The target is a nuclear transport factor 2 family protein from Betaproteobacteria bacterium.

Target sequence: MMDTAAFIAAAESLSHQDLDRLLEFYADDCEFTDPFQTVRGKTAIRQVYSEMFTHLHGPRFRDLRLMGAATPGSSEVVIGWTFEFAIRPGKPPQQLRGCSRLCLNTLGKIQDHTDYWDGSRLMQAFPVVGPVIAWLRRKIAHPSSR

Starting binder sequence: MSFMKQLLKPYMEFLLPIVRELRRRKEEEGDDDDEEELEEIKRVEEMLEFAIDNIGSMDLDDLFDEIDKRFHN

All structures and binding effects here are computational predictions, not measurements.

The first trial is L48I, and predicted binding stays level. In the binder's second helix, either isomer rests against the target's V132, which suggests some latitude in shape. The starting design remains the reference, the best so far.

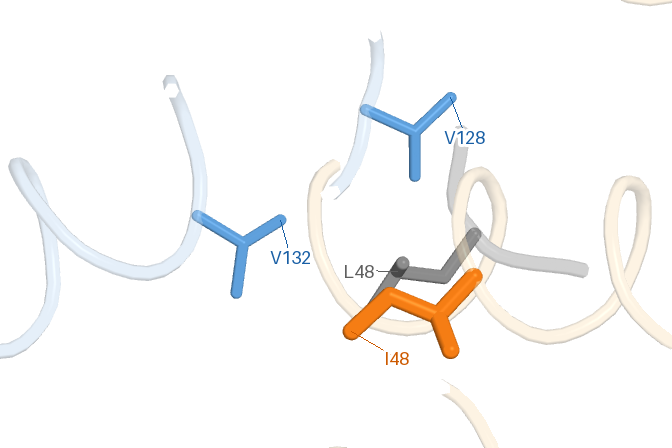
L48I beside target V128 and V132, with the old side chain gray, the new one orange and target residues blue. Only one of the repeated predictions is pictured each time, with dashes for its possible hydrogen bonds; the text follows the consensus of the predictions, so the two can differ.

E37Y leaves the binder's predicted hold as it was. The second-helix glutamate forms salt bridges with target K139 and R146, while tyrosine leans on target W135. Ring contact may compensate for the lost charge pairing. E37 stays.

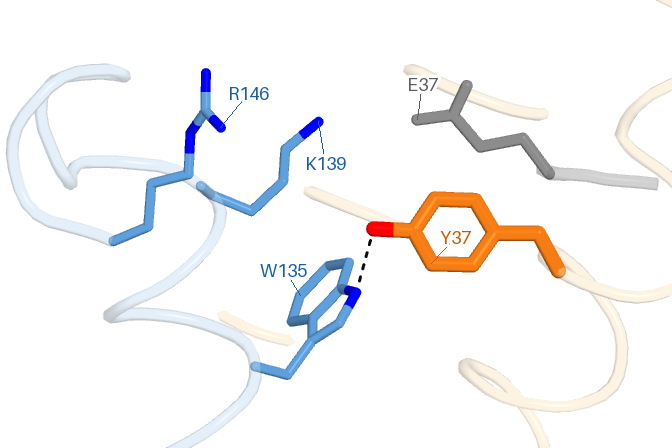
E37Y with target W135, K139 and R146.

With S2G+I18Q+D34H in place, modelled binding is about the same. Loop residues S2 and D34 only graze target H55 and R146, and their replacements make no lasting contact. In the first helix, I18 and Q18 both brush target L136. These marginal changes are dropped.

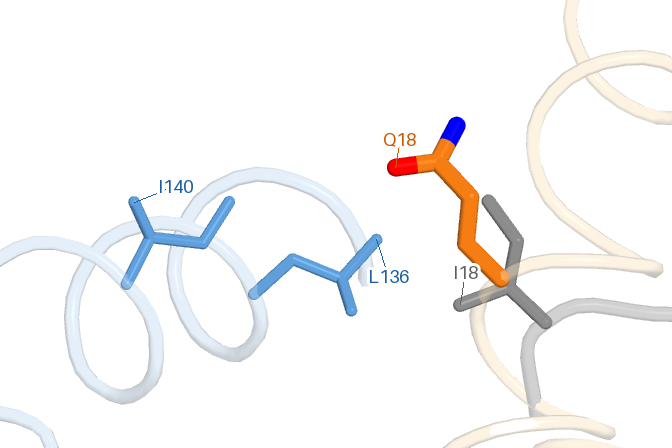
I18Q with target L136 and I140.

For Y11V, predicted binding moves neither up nor down. The first-helix tyrosine touches target M123, V129 and I133, and valine reaches only M123 and V129. The large ring seems dispensable, but the reference is unchanged.

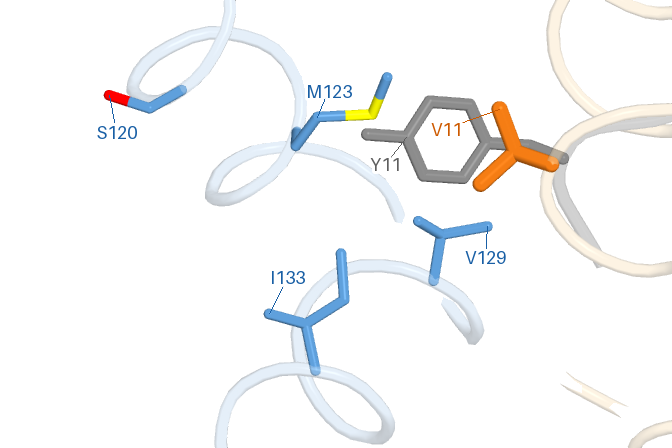
Y11V with target S120, M123, V129 and I133.

L7V+E46R+F64W tightens the predicted hold. In the first helix, V7 keeps leucine's contact with target F36 and adds M123. In the third, W64 meets target R88, P127 and V128 as phenylalanine did, perhaps covering them better with its broader ring. Second-helix position 46 has no steady partner either way. The credit cannot be divided, and all three enter the reference.

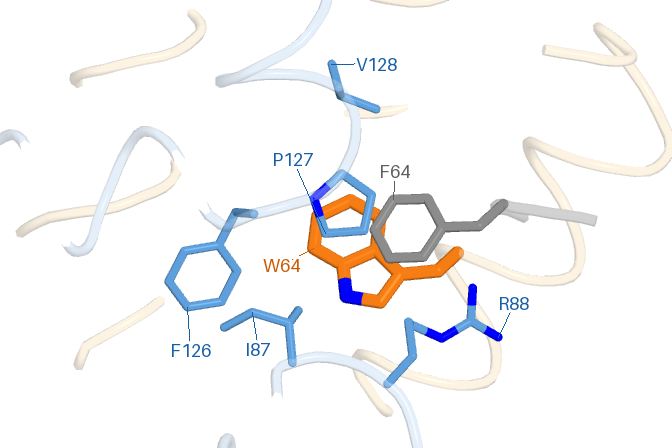
F64W with target I87, R88, F126, P127 and V128.

With D68Y, predicted binding is far weaker. In the reference, this third-helix aspartate forms a salt bridge with target R88. Uncharged tyrosine finds no stable partner, and the binder's D61 also loses its hydrogen bond to target H57. D68 stays.

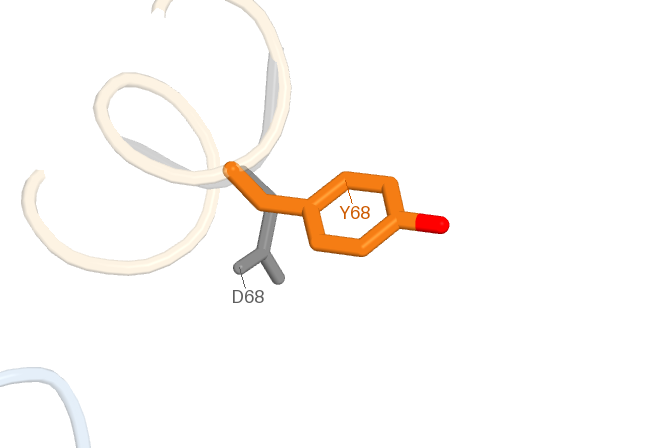
D68Y, with the old binder overlaid on the new pose and no target residue close enough to draw.

Y11T+P17G+W64L sends predicted binding downward. T11 retains target M123 and V129 but not I133, and first-helix position 17 makes no steady contact before or after. L64 keeps target R88 and P127 but loses V128. Losing the ring at 64 is a plausible cause, though untested alone. The set is discarded.

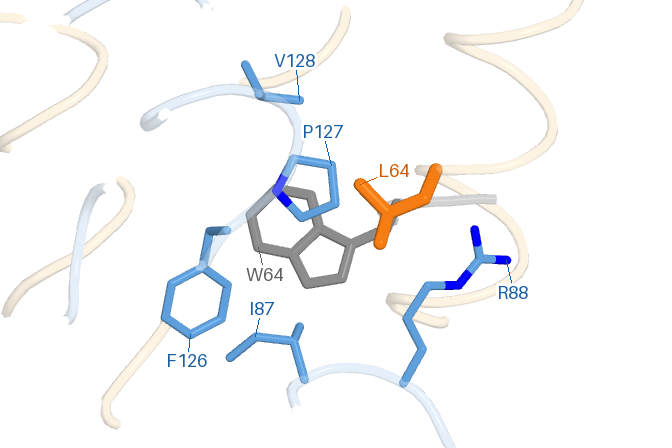
W64L with target I87, R88, F126, P127 and V128.

D68M loosens the modelled hold. Like tyrosine, methionine gives up the salt bridge to target R88 without finding a contact of its own. Two different neutral replacements now suggest that the negative charge matters, and D68 remains.

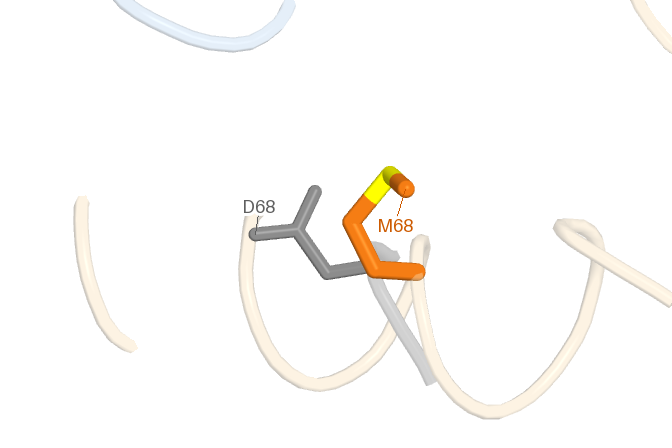
D68M, with the old binder overlaid on the new pose and no target residue close enough to draw.

With Y11T alone, predicted binding is stronger. Of tyrosine's partners, target M123, V129 and I133, threonine keeps only V129. Meanwhile, the binder's S2 gains a hydrogen bond to target H55, and its F3 shifts from target M123 and F126 to F36 and Q37. The smaller residue may let the first helix settle differently. Y11T joins the reference, and the earlier triple's setback now points toward P17G, W64L or their combination with it.

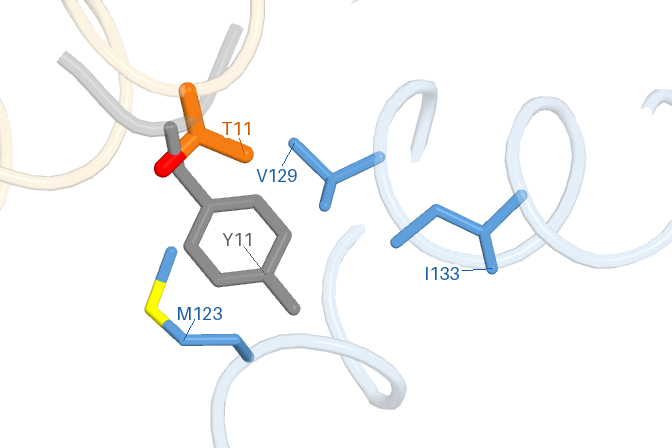
Y11T with target M123, V129 and I133.

I18L makes no clear difference to predicted binding. By now I18 sits against target L136, and leucine, equally large and nonpolar, does the same. The reference keeps isoleucine.

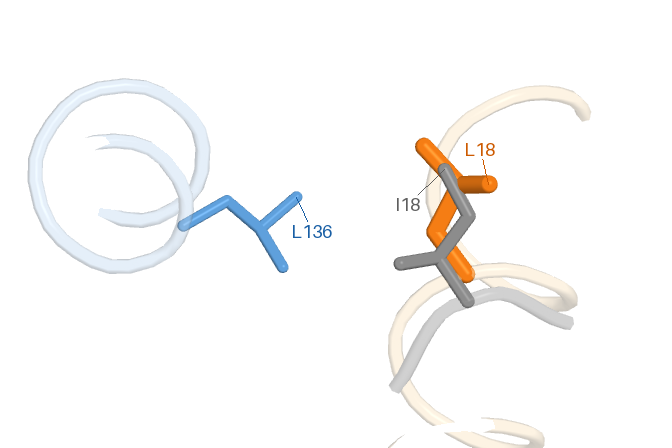
I18L with target L136.

V44P+L60V+D65N leaves the predicted hold looser. Second-helix V44 touches target V132 and W135, whereas proline keeps only W135 and may strain the helix. In the third helix, V60 only skims target H55, where leucine nestled, and N65 reduces a salt bridge with target R88 to a hydrogen bond. Any of these could contribute, and none is kept.

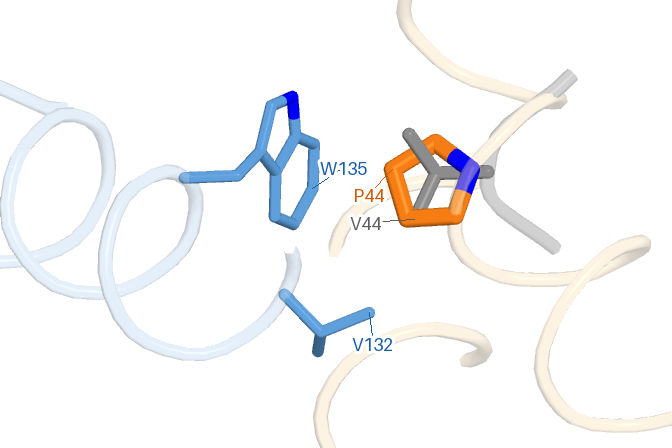
V44P with target V132 and W135.

With L8W, binding is predicted to be far weaker. The first-helix leucine fits against target M123 and F126. The mutant has no reliable placement on the target, so its contacts are unknown, but tryptophan may be too bulky here. L8 stays.

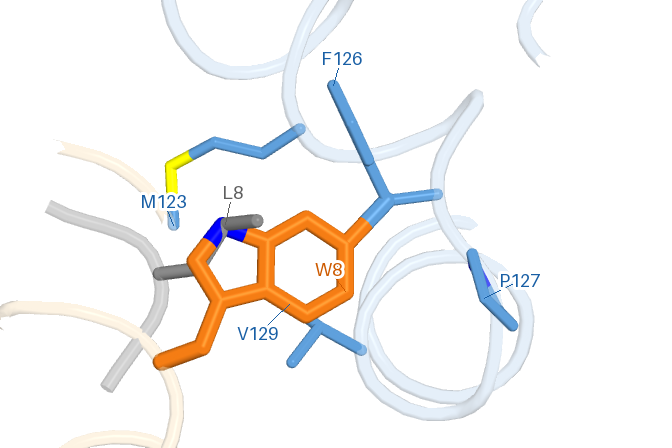
L8W with target M123, F126, P127 and V129.

For M12Q, predicted binding falls steeply. One helical turn along from L8, methionine lies against target V128. The modelled complex becomes too uncertain to read, but a polar amide probably suits this greasy surface poorly. M12 is retained.

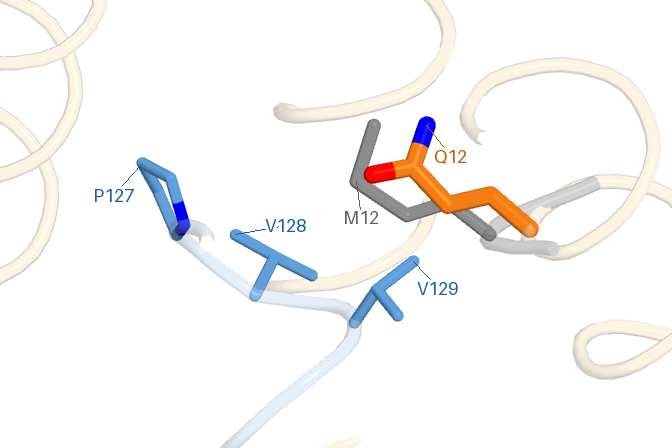
M12Q with target P127, V128 and V129.

I41V+M47L+D65W greatly loosens the predicted hold. In the reference, second-helix I41 and M47 touch target W135 and V128, and D65 pairs with target R88. The mutations shorten two nonpolar side chains and remove a charge. With no trustworthy arrangement to inspect, the blame is unresolved, and all are dropped.

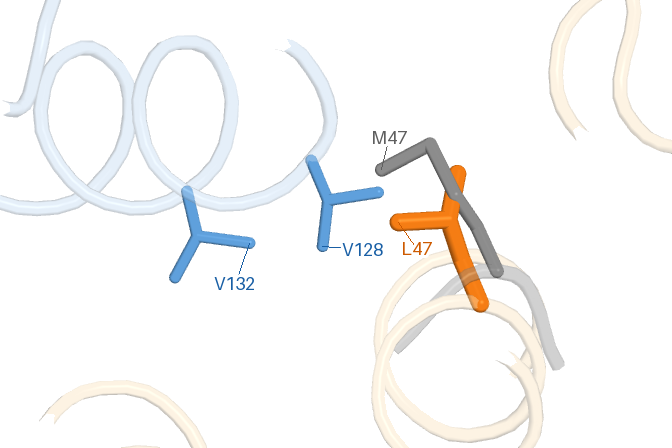
M47L with target V128 and V132.

With F3Q+P10G+K26V, predicted binding is far stronger. Q3 preserves phenylalanine's contacts with target F36 and Q37 and its backbone hydrogen bond to target E51, and adds a hydrogen bond to the backbone of F36. Nearby, binder S2, M4 and K5 gain contacts with target E51, L56 and H55, respectively. Positions 10 and 26, also in the first helix, have no steady partners before or after, though removing proline could relax the helix. The new hydrogen bond is an appealing explanation, but is not isolated. All three enter the reference.

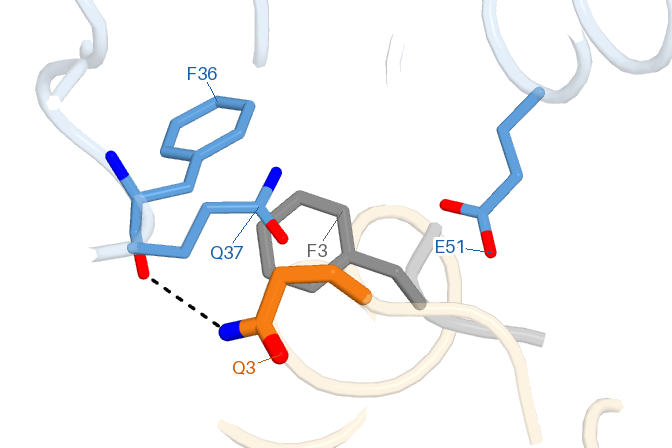
F3Q with target F36, Q37 and E51.

T11V+D61E+W64S takes predicted binding sharply down. In the reference, T11 just brushes target V129, third-helix D61 bonds with target H57 and R88, and W64 spans target R88, F126, P127 and V128. The mutant cannot be placed with confidence. Serine could hardly cover tryptophan's footprint, though the longer acid or the valine may also matter. The reference stands.

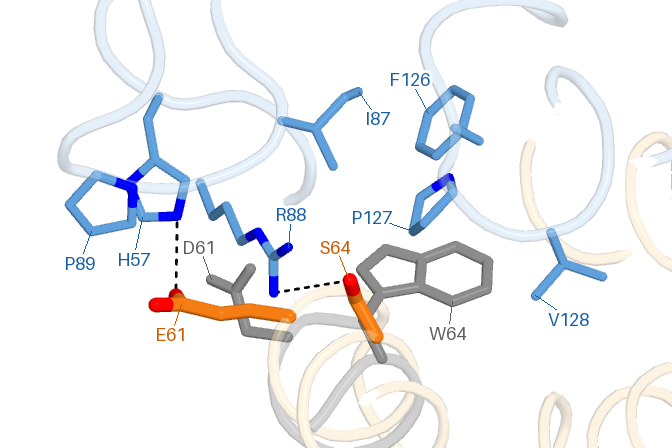
W64S and D61E with target H57, I87, R88, P89, F126, P127 and V128.

I41E+M47L+L48R leaves the predicted hold much looser. The original second-helix residues meet target W135, V128 and V132, respectively, and the mutant yields no dependable complex. Putting two charges against a nonpolar surface is a likely cause, although M47L appears in both sharply weakened second-helix triples and cannot be cleared. None is adopted.

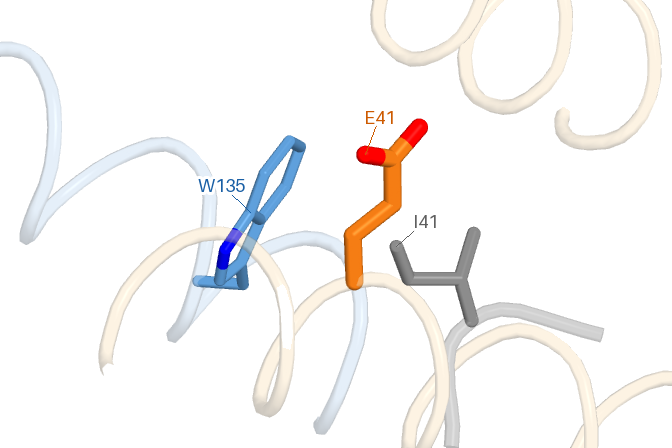
I41E with target W135.

The best design overall carries F3Q+L7V+P10G+Y11T+K26V+E46R+F64W. It has a confidently modelled interface and is predicted to bind far better than the start.

Final binder sequence: MSQMKQVLKGTMEFLLPIVRELRRRVEEEGDDDDEEELEEIKRVERMLEFAIDNIGSMDLDDLWDEIDKRFHN

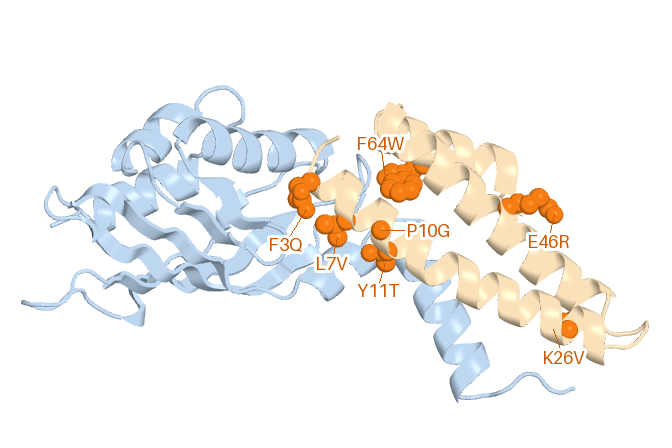
The final complex, with the target pale blue, the binder pale orange and side chains that differ from the start as orange spheres.

The predictions favor a nonpolar binder face against the target's hydrophobic stretch from M123 to L136. Binder V7, L8, M12 and L15 line its earlier part, I18, V19 and L22 meet target W135 or L136, and I41, V44, M47 and L48 cover target V128, V132 and W135. Swapping leucine and isoleucine is tolerated at 18 and 48, and small threonine is preferred to tyrosine at 11. An aromatic at 64, tryptophan in the best design, appears to suit target R88 and F126 to V128.

Around that core, the models favor polar partners: binder S2 and Q3 hydrogen bonding near target H55 and F36, and aspartates at 61, 65 and 68 near target R88, with the clearest evidence for 68. Binder E37 and E40 pair with target K139, although E37 seems replaceable. The predictions argue against tryptophan at 8, glutamine at 12 and neutral replacements at 68. Less certainly, since these changes came in groups, they also discourage shrinking 64, removing the charge at 65, and putting proline or charges into the second helix's nonpolar face.